Designing a minibinder against KapD

The target is the bacterial sporulation inhibitor KapD: MHKYQYAVILDFESTCDDIQQLRPQEVIEFPSVLLSLETGDVVDEFEKFVRPHHHPTLTEFCRKLTSIRQCDVDDADSFPQVMQQHLNWLLEHGVSESNGLIVTCGDWDLGTMMPAQCRATVPPIAEIPLIYSRWQNIKRAFCKVLNTRKAPGMAGMLKELNLPLTGRHHRGIDDCRNISTLYQVLIERGATVEATKEVGTSVYSR

The starting binder has 72 residues: QSDAERRERLLERMRRILRKMRELARRIRDNEARAASSGDDSDRILDDNDNDIEFYNILVAAFKMLMEELFQ

Every structure and binding effect here is a model's prediction, not an experimental finding.

Variant 1. We begin with D43T/E54D on the binder's second helix, where D43 has no lasting contact and E54 rests against target W108. Predicted binding is weaker, so we keep the starting design. T43 still touches nothing, while D54 stays on W108 and adds a hydrogen bond to it. The shorter side chain may hold its charge in a less comfortable spot.

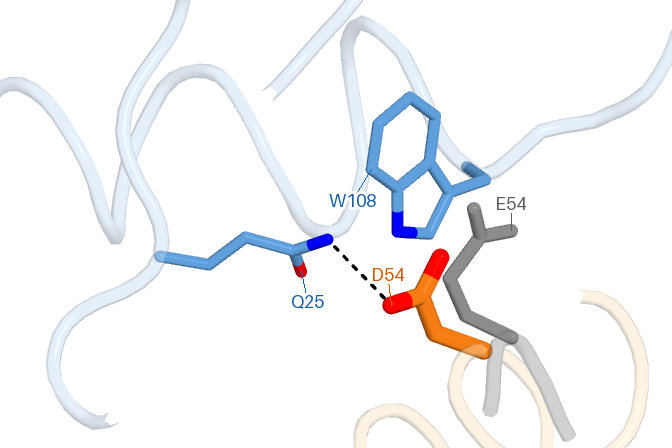
E54D beside target Q25 and W108, with the old side chain gray, the new one orange and target residues blue. Here and below, any dashes link polar atoms that lie close in one sampled model; the discussion ignores those that don't recur across predictions.

Variant 2. Next comes K20Y/F55T. Binder K20, on the first helix, has no steady partner, while F55 lies against target Q20 and Q21. By the model, this variant is far less likely to bind, and we drop it. It cannot be placed reliably on the target. Small threonine may fail to cover what the ring covered, although the tyrosine could also be responsible.

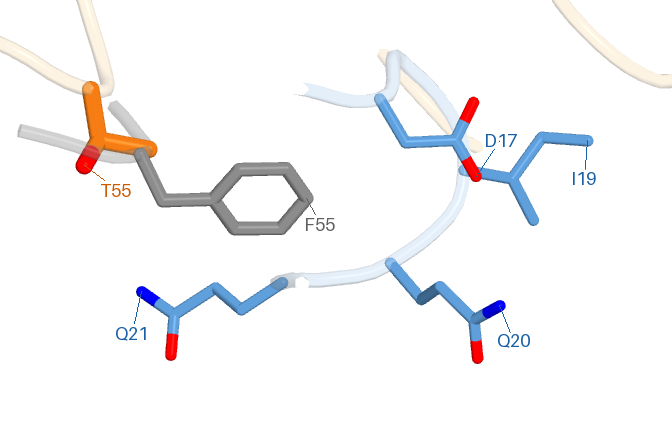
F55T with target D17, I19, Q20 and Q21.

Variant 3. In K20R/I58M/A61S/A62K, binder K20 changes again, along with I58, which touches target C16 and F61; A61, which grazes target L65 and H170; and A62, which sits against target D18 and F61. Predicted binding is far weaker, and the starting design stays. Again no dependable arrangement emerges. Lysine may not fit alanine's space at 62, but any of the swaps could contribute.

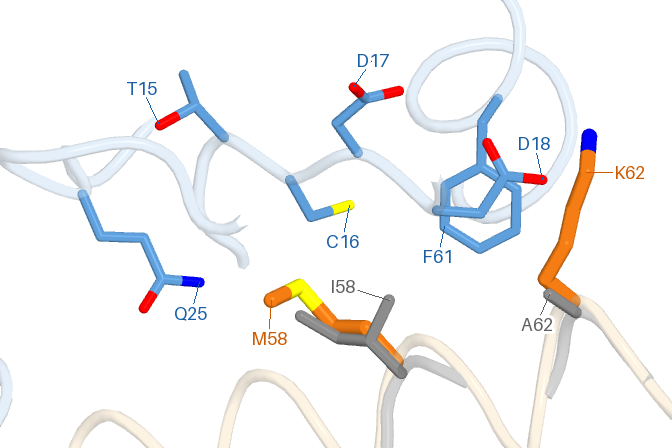
I58M/A62K, laid onto the earlier design's pose, with target T15, C16, D17, D18, Q25 and F61.

Variant 4. Now K20M/D50N replaces the unengaged lysine and an aspartate that hydrogen-bonds to target T112. The model finds this more likely to bind, making it the best design so far. M20 meets target I19, N50 keeps the T112 bond, and binder R16 gains a salt bridge and a backbone hydrogen bond with target D18. Nonpolar cover for I19 could help, as could shedding a negative charge near target D107.

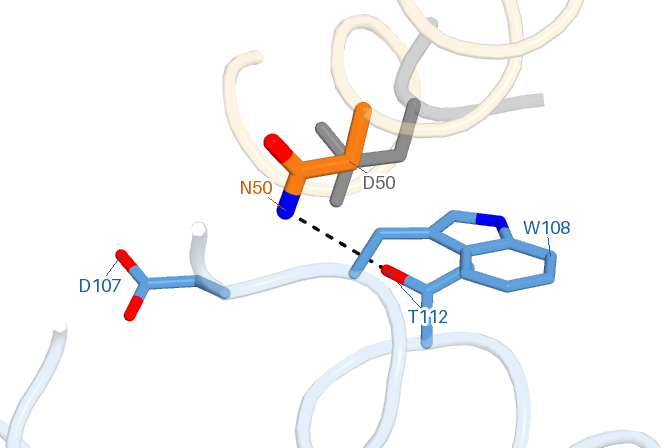
D50N with target D107, W108 and T112.

Variant 5. D47A/F55Y changes an aspartate that brushes target T112 and the ring on target Q20 and Q21. Predicted binding is about the same, so we stay with variant 4. A47 makes a backbone hydrogen bond to T112, and Y55 bonds to the backbone of target D17, Q20 and Q21. Binder R16 loses its salt bridge, perhaps offsetting those gains.

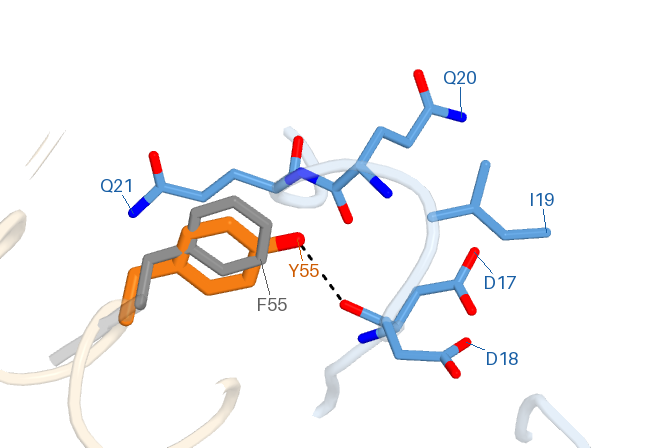
F55Y with target D17, D18, I19, Q20 and Q21.

Variant 6. With M20Q/E54D, we alter the methionine on target I19 and the glutamate on target W108. The variant is less likely to bind, by the model, and is set aside. Binder Q20 trades packing for a hydrogen bond to the I19 backbone, while D54 keeps W108 and bonds to target Q25. Lost nonpolar contact may matter, and aspartate at 54 has now accompanied two setbacks.

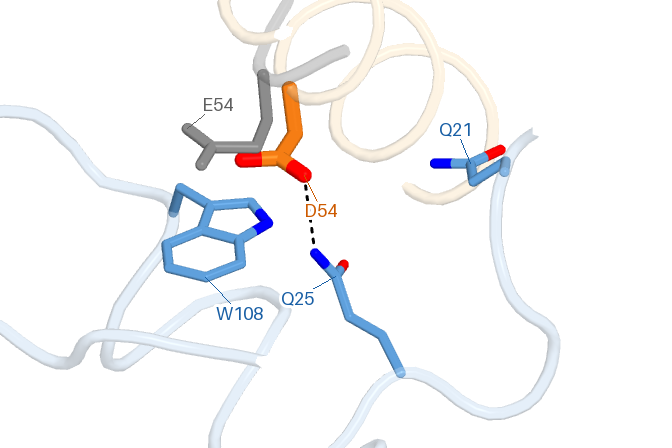
E54D with target Q21, Q25 and W108.

Variant 7. Take R16Q/D52A. Binder R16 engages target D18 and I19, whereas D52 only skims target Q21. The prediction hardly moves, and variant 4 stands. Neither new residue holds a contact, but binder R13 picks up a hydrogen bond to the D18 backbone and M65 reaches target F61, possibly compensating.

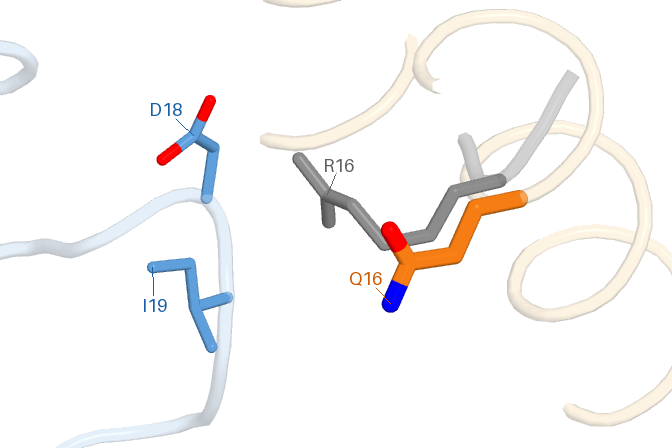
R16Q with target D18 and I19.

Variant 8. R16E/M65F reverses that arginine's charge and replaces the methionine lying on target K64 and L65. Predicted binding is essentially unchanged, and neither swap is kept. E16 has no steady partner, while F65 extends its packing to target F61. Either R16 is dispensable or the ring makes up for it.

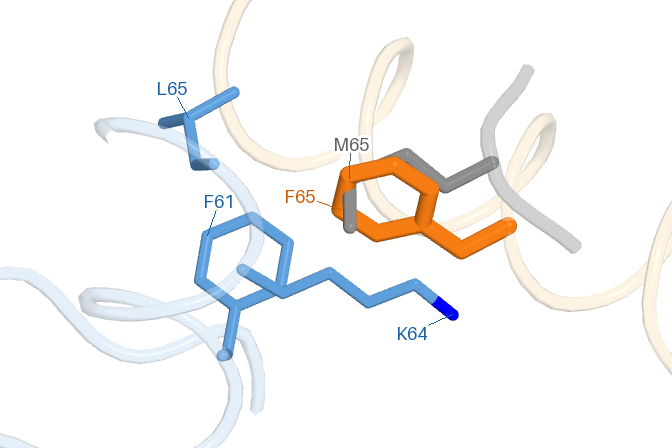
M65F with target F61, K64 and L65.

Variant 9. Consider D47A/E54N/A61I/M65W. Binder D47 brushes target T112, E54 rests on W108, A61 grazes L65 and H170, and M65 lies on K64 and L65. Predicted binding is stronger, and this becomes the best design so far. I61 now packs against target L65, and W65 spans target F61, K64 and L65. N54 keeps W108 and hydrogen-bonds to Q25, while A47 makes only light contact. Binder R27 and D52 bond to target Q21, though R27 nears the like-charged R23 and R16 loses its bonds to D18. Fuller nonpolar packing and less negative charge are plausible reasons, but we cannot separate the swaps.

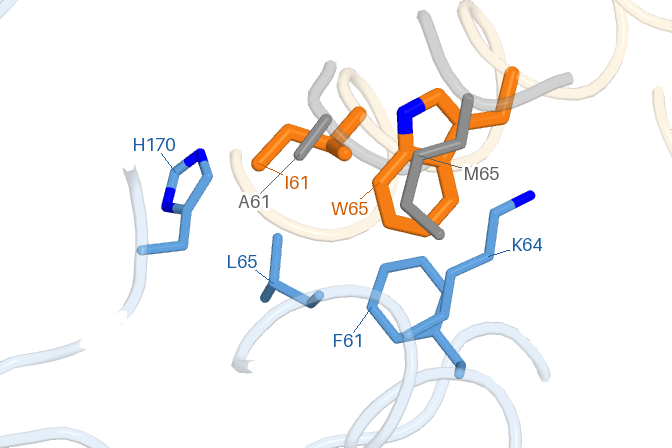
M65W/A61I with target F61, K64, L65 and H170.

Variant 10. F55Y/I58K revisits the ring on target Q20 and Q21 and the isoleucine on target C16 and F61. The model sees little difference, so variant 9 remains. Y55 repeats its backbone bonds, and K58 keeps the old contacts, reaches target L65 and bonds to S14. Binder N51 gains a bond to target W108 but loses one to Q21, and N50 leaves T112, so the changes may cancel.

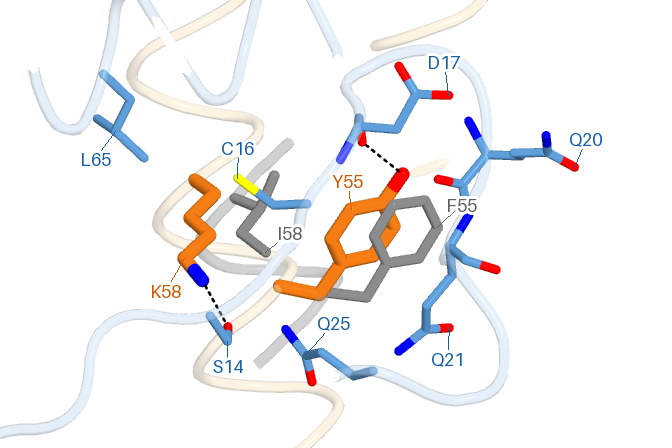
F55Y/I58K with target S14, C16, D17, Q20, Q21, Q25 and L65.

Variant 11. In I17A/N54T, binder I17 only glances off target D18, while N54 touches W108 and bonds to Q25. Binding is predicted to weaken, and we discard both swaps. A17 has no lasting contact, and T54 bonds to W108 instead of Q25. Branched threonine may fit this site poorly, or trimming I17 may loosen the binder's own packing.

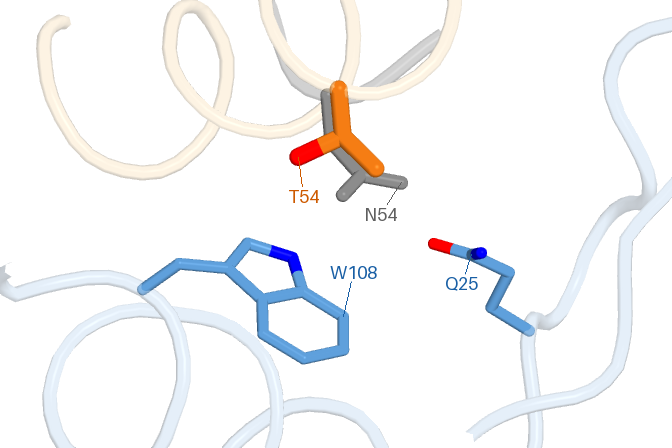
N54T with target Q25 and W108.

Variant 12. R34L/F55Y pairs a first-helix position that has no steady target contact with the ring on target Q20 and Q21. By the model, binding is about as likely as before, so we keep variant 9. L34 stays unengaged, and Y55 again bonds to the target backbone. Binder R16 gains a bond to target I19, while N51 loses Q21 and I58 loses C16. The hydroxyl seems to bring no net benefit, perhaps because its partners must give up water.

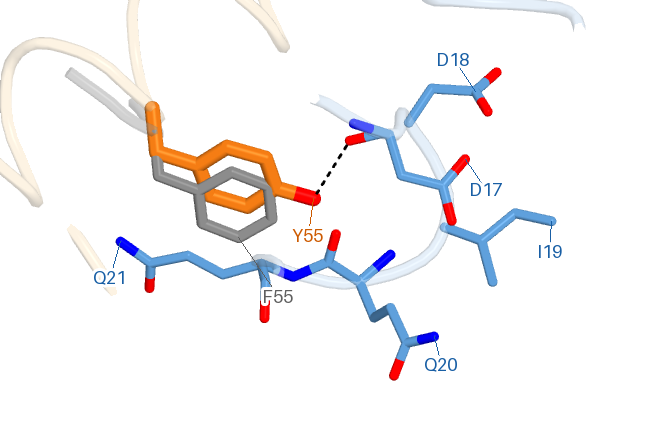
F55Y with target D17, D18, I19, Q20 and Q21.

Variant 13. We turn to D52I/L59I, where D52 hydrogen-bonds to target Q21 and L59 leans on target D18. The result is weaker predicted binding, and variant 9 holds. I59 still meets D18, but I52 cannot make the side-chain bond, and binder R27 and N50 lose their bonds to Q21 and T112. That thinner polar network may be the cause, though both new isoleucines also suit a helix less well than leucine does.

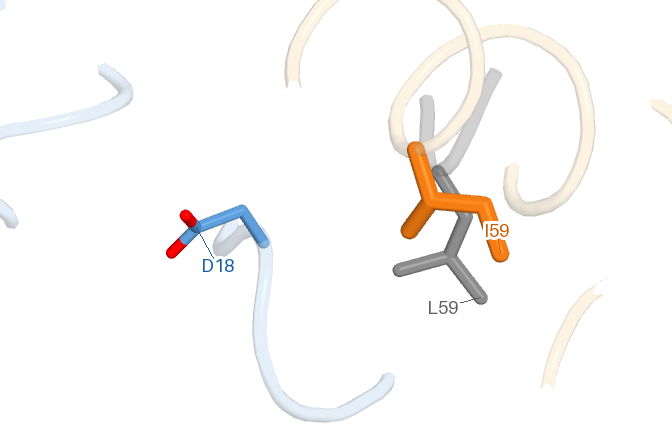
L59I with target D18.

Variant 14. R7K/I58K changes a first-helix arginine with no steady partner and the isoleucine on target C16 and F61. Predicted binding stays about level, and we carry neither forward. K7 is unengaged, and K58 packs against target C16, F61 and L65, presumably using its hydrocarbon stem. Binder D43 gains a salt bridge to target K197, N50 meets W108 and R16 bonds to I19, while R27 loses Q21.

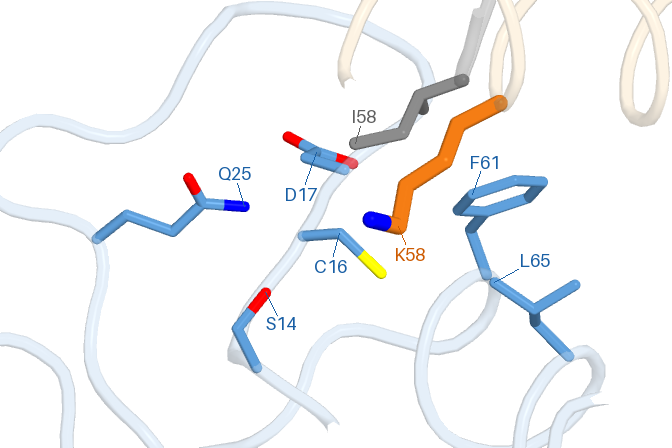
I58K with target S14, C16, D17, Q25, F61 and L65.

Variant 15. N51G/I58K combines the same lysine swap with replacing an asparagine that has a backbone hydrogen bond to target Q21. This variant is more likely to bind, by the model, and we keep it. G51 lightly touches target Q21, W108 and T112, and K58 packs as before. Binder N50 leaves T112 for W108, and the D43 salt bridge to K197 reappears. Since earlier lysine variants made no headway, glycine may help by relieving crowding, alone or together with K58, but the contacts do not settle this.

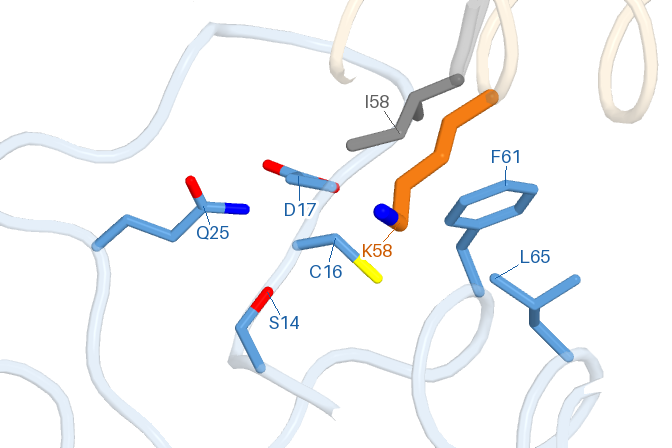
I58K with target S14, C16, D17, Q25, F61 and L65.

Variant 15 is the best overall, with far stronger predicted binding than the start and a confidently modelled interface. It carries K20M/D47A/D50N/N51G/E54N/I58K/A61I/M65W: QSDAERRERLLERMRRILRMMRELARRIRDNEARAASSGDDSDRILADNNGDINFYNKLVIAFKWLMEELFQ

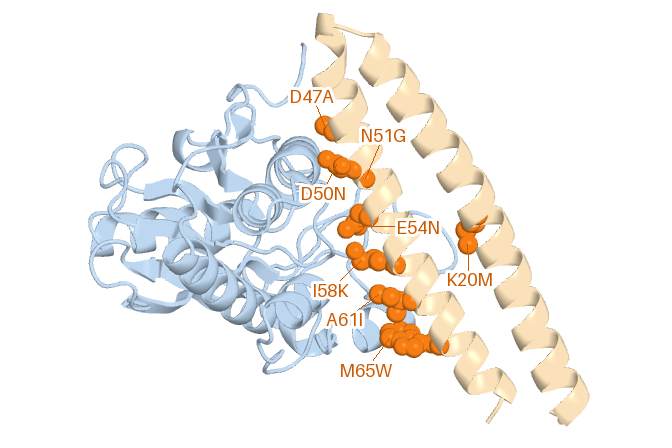
The final complex, target pale blue and binder pale orange, with side chains that differ from the start as orange spheres.

So what does KapD want? The predictions favor a second helix that covers target F61 and L65, with a large aromatic at binder position 65, isoleucine at 61, small alanine at 62, and isoleucine or lysine at 58. Around target W108 and T112, they favor neutral side chains: asparagine at 50 and 54, alanine at 47 and glycine at 51.

Along the target loop from D18 to Q21, they favor a ring at binder position 55, leucine at 59, methionine at 20 and a hydrogen-bonding partner at 52, although alanine there was tolerated earlier. Binder R13 and D43 supply salt bridges to target D18 and K197, while R16 appears replaceable.

The predictions argue against aspartate or threonine at 54, isoleucine at both 52 and 59, and especially the combinations that shrink 55 or enlarge 62. Swaps always came in groups, so each preference is an inference. Extra hydrogen bonds, as tyrosine at 55 suggests, need not strengthen predicted binding.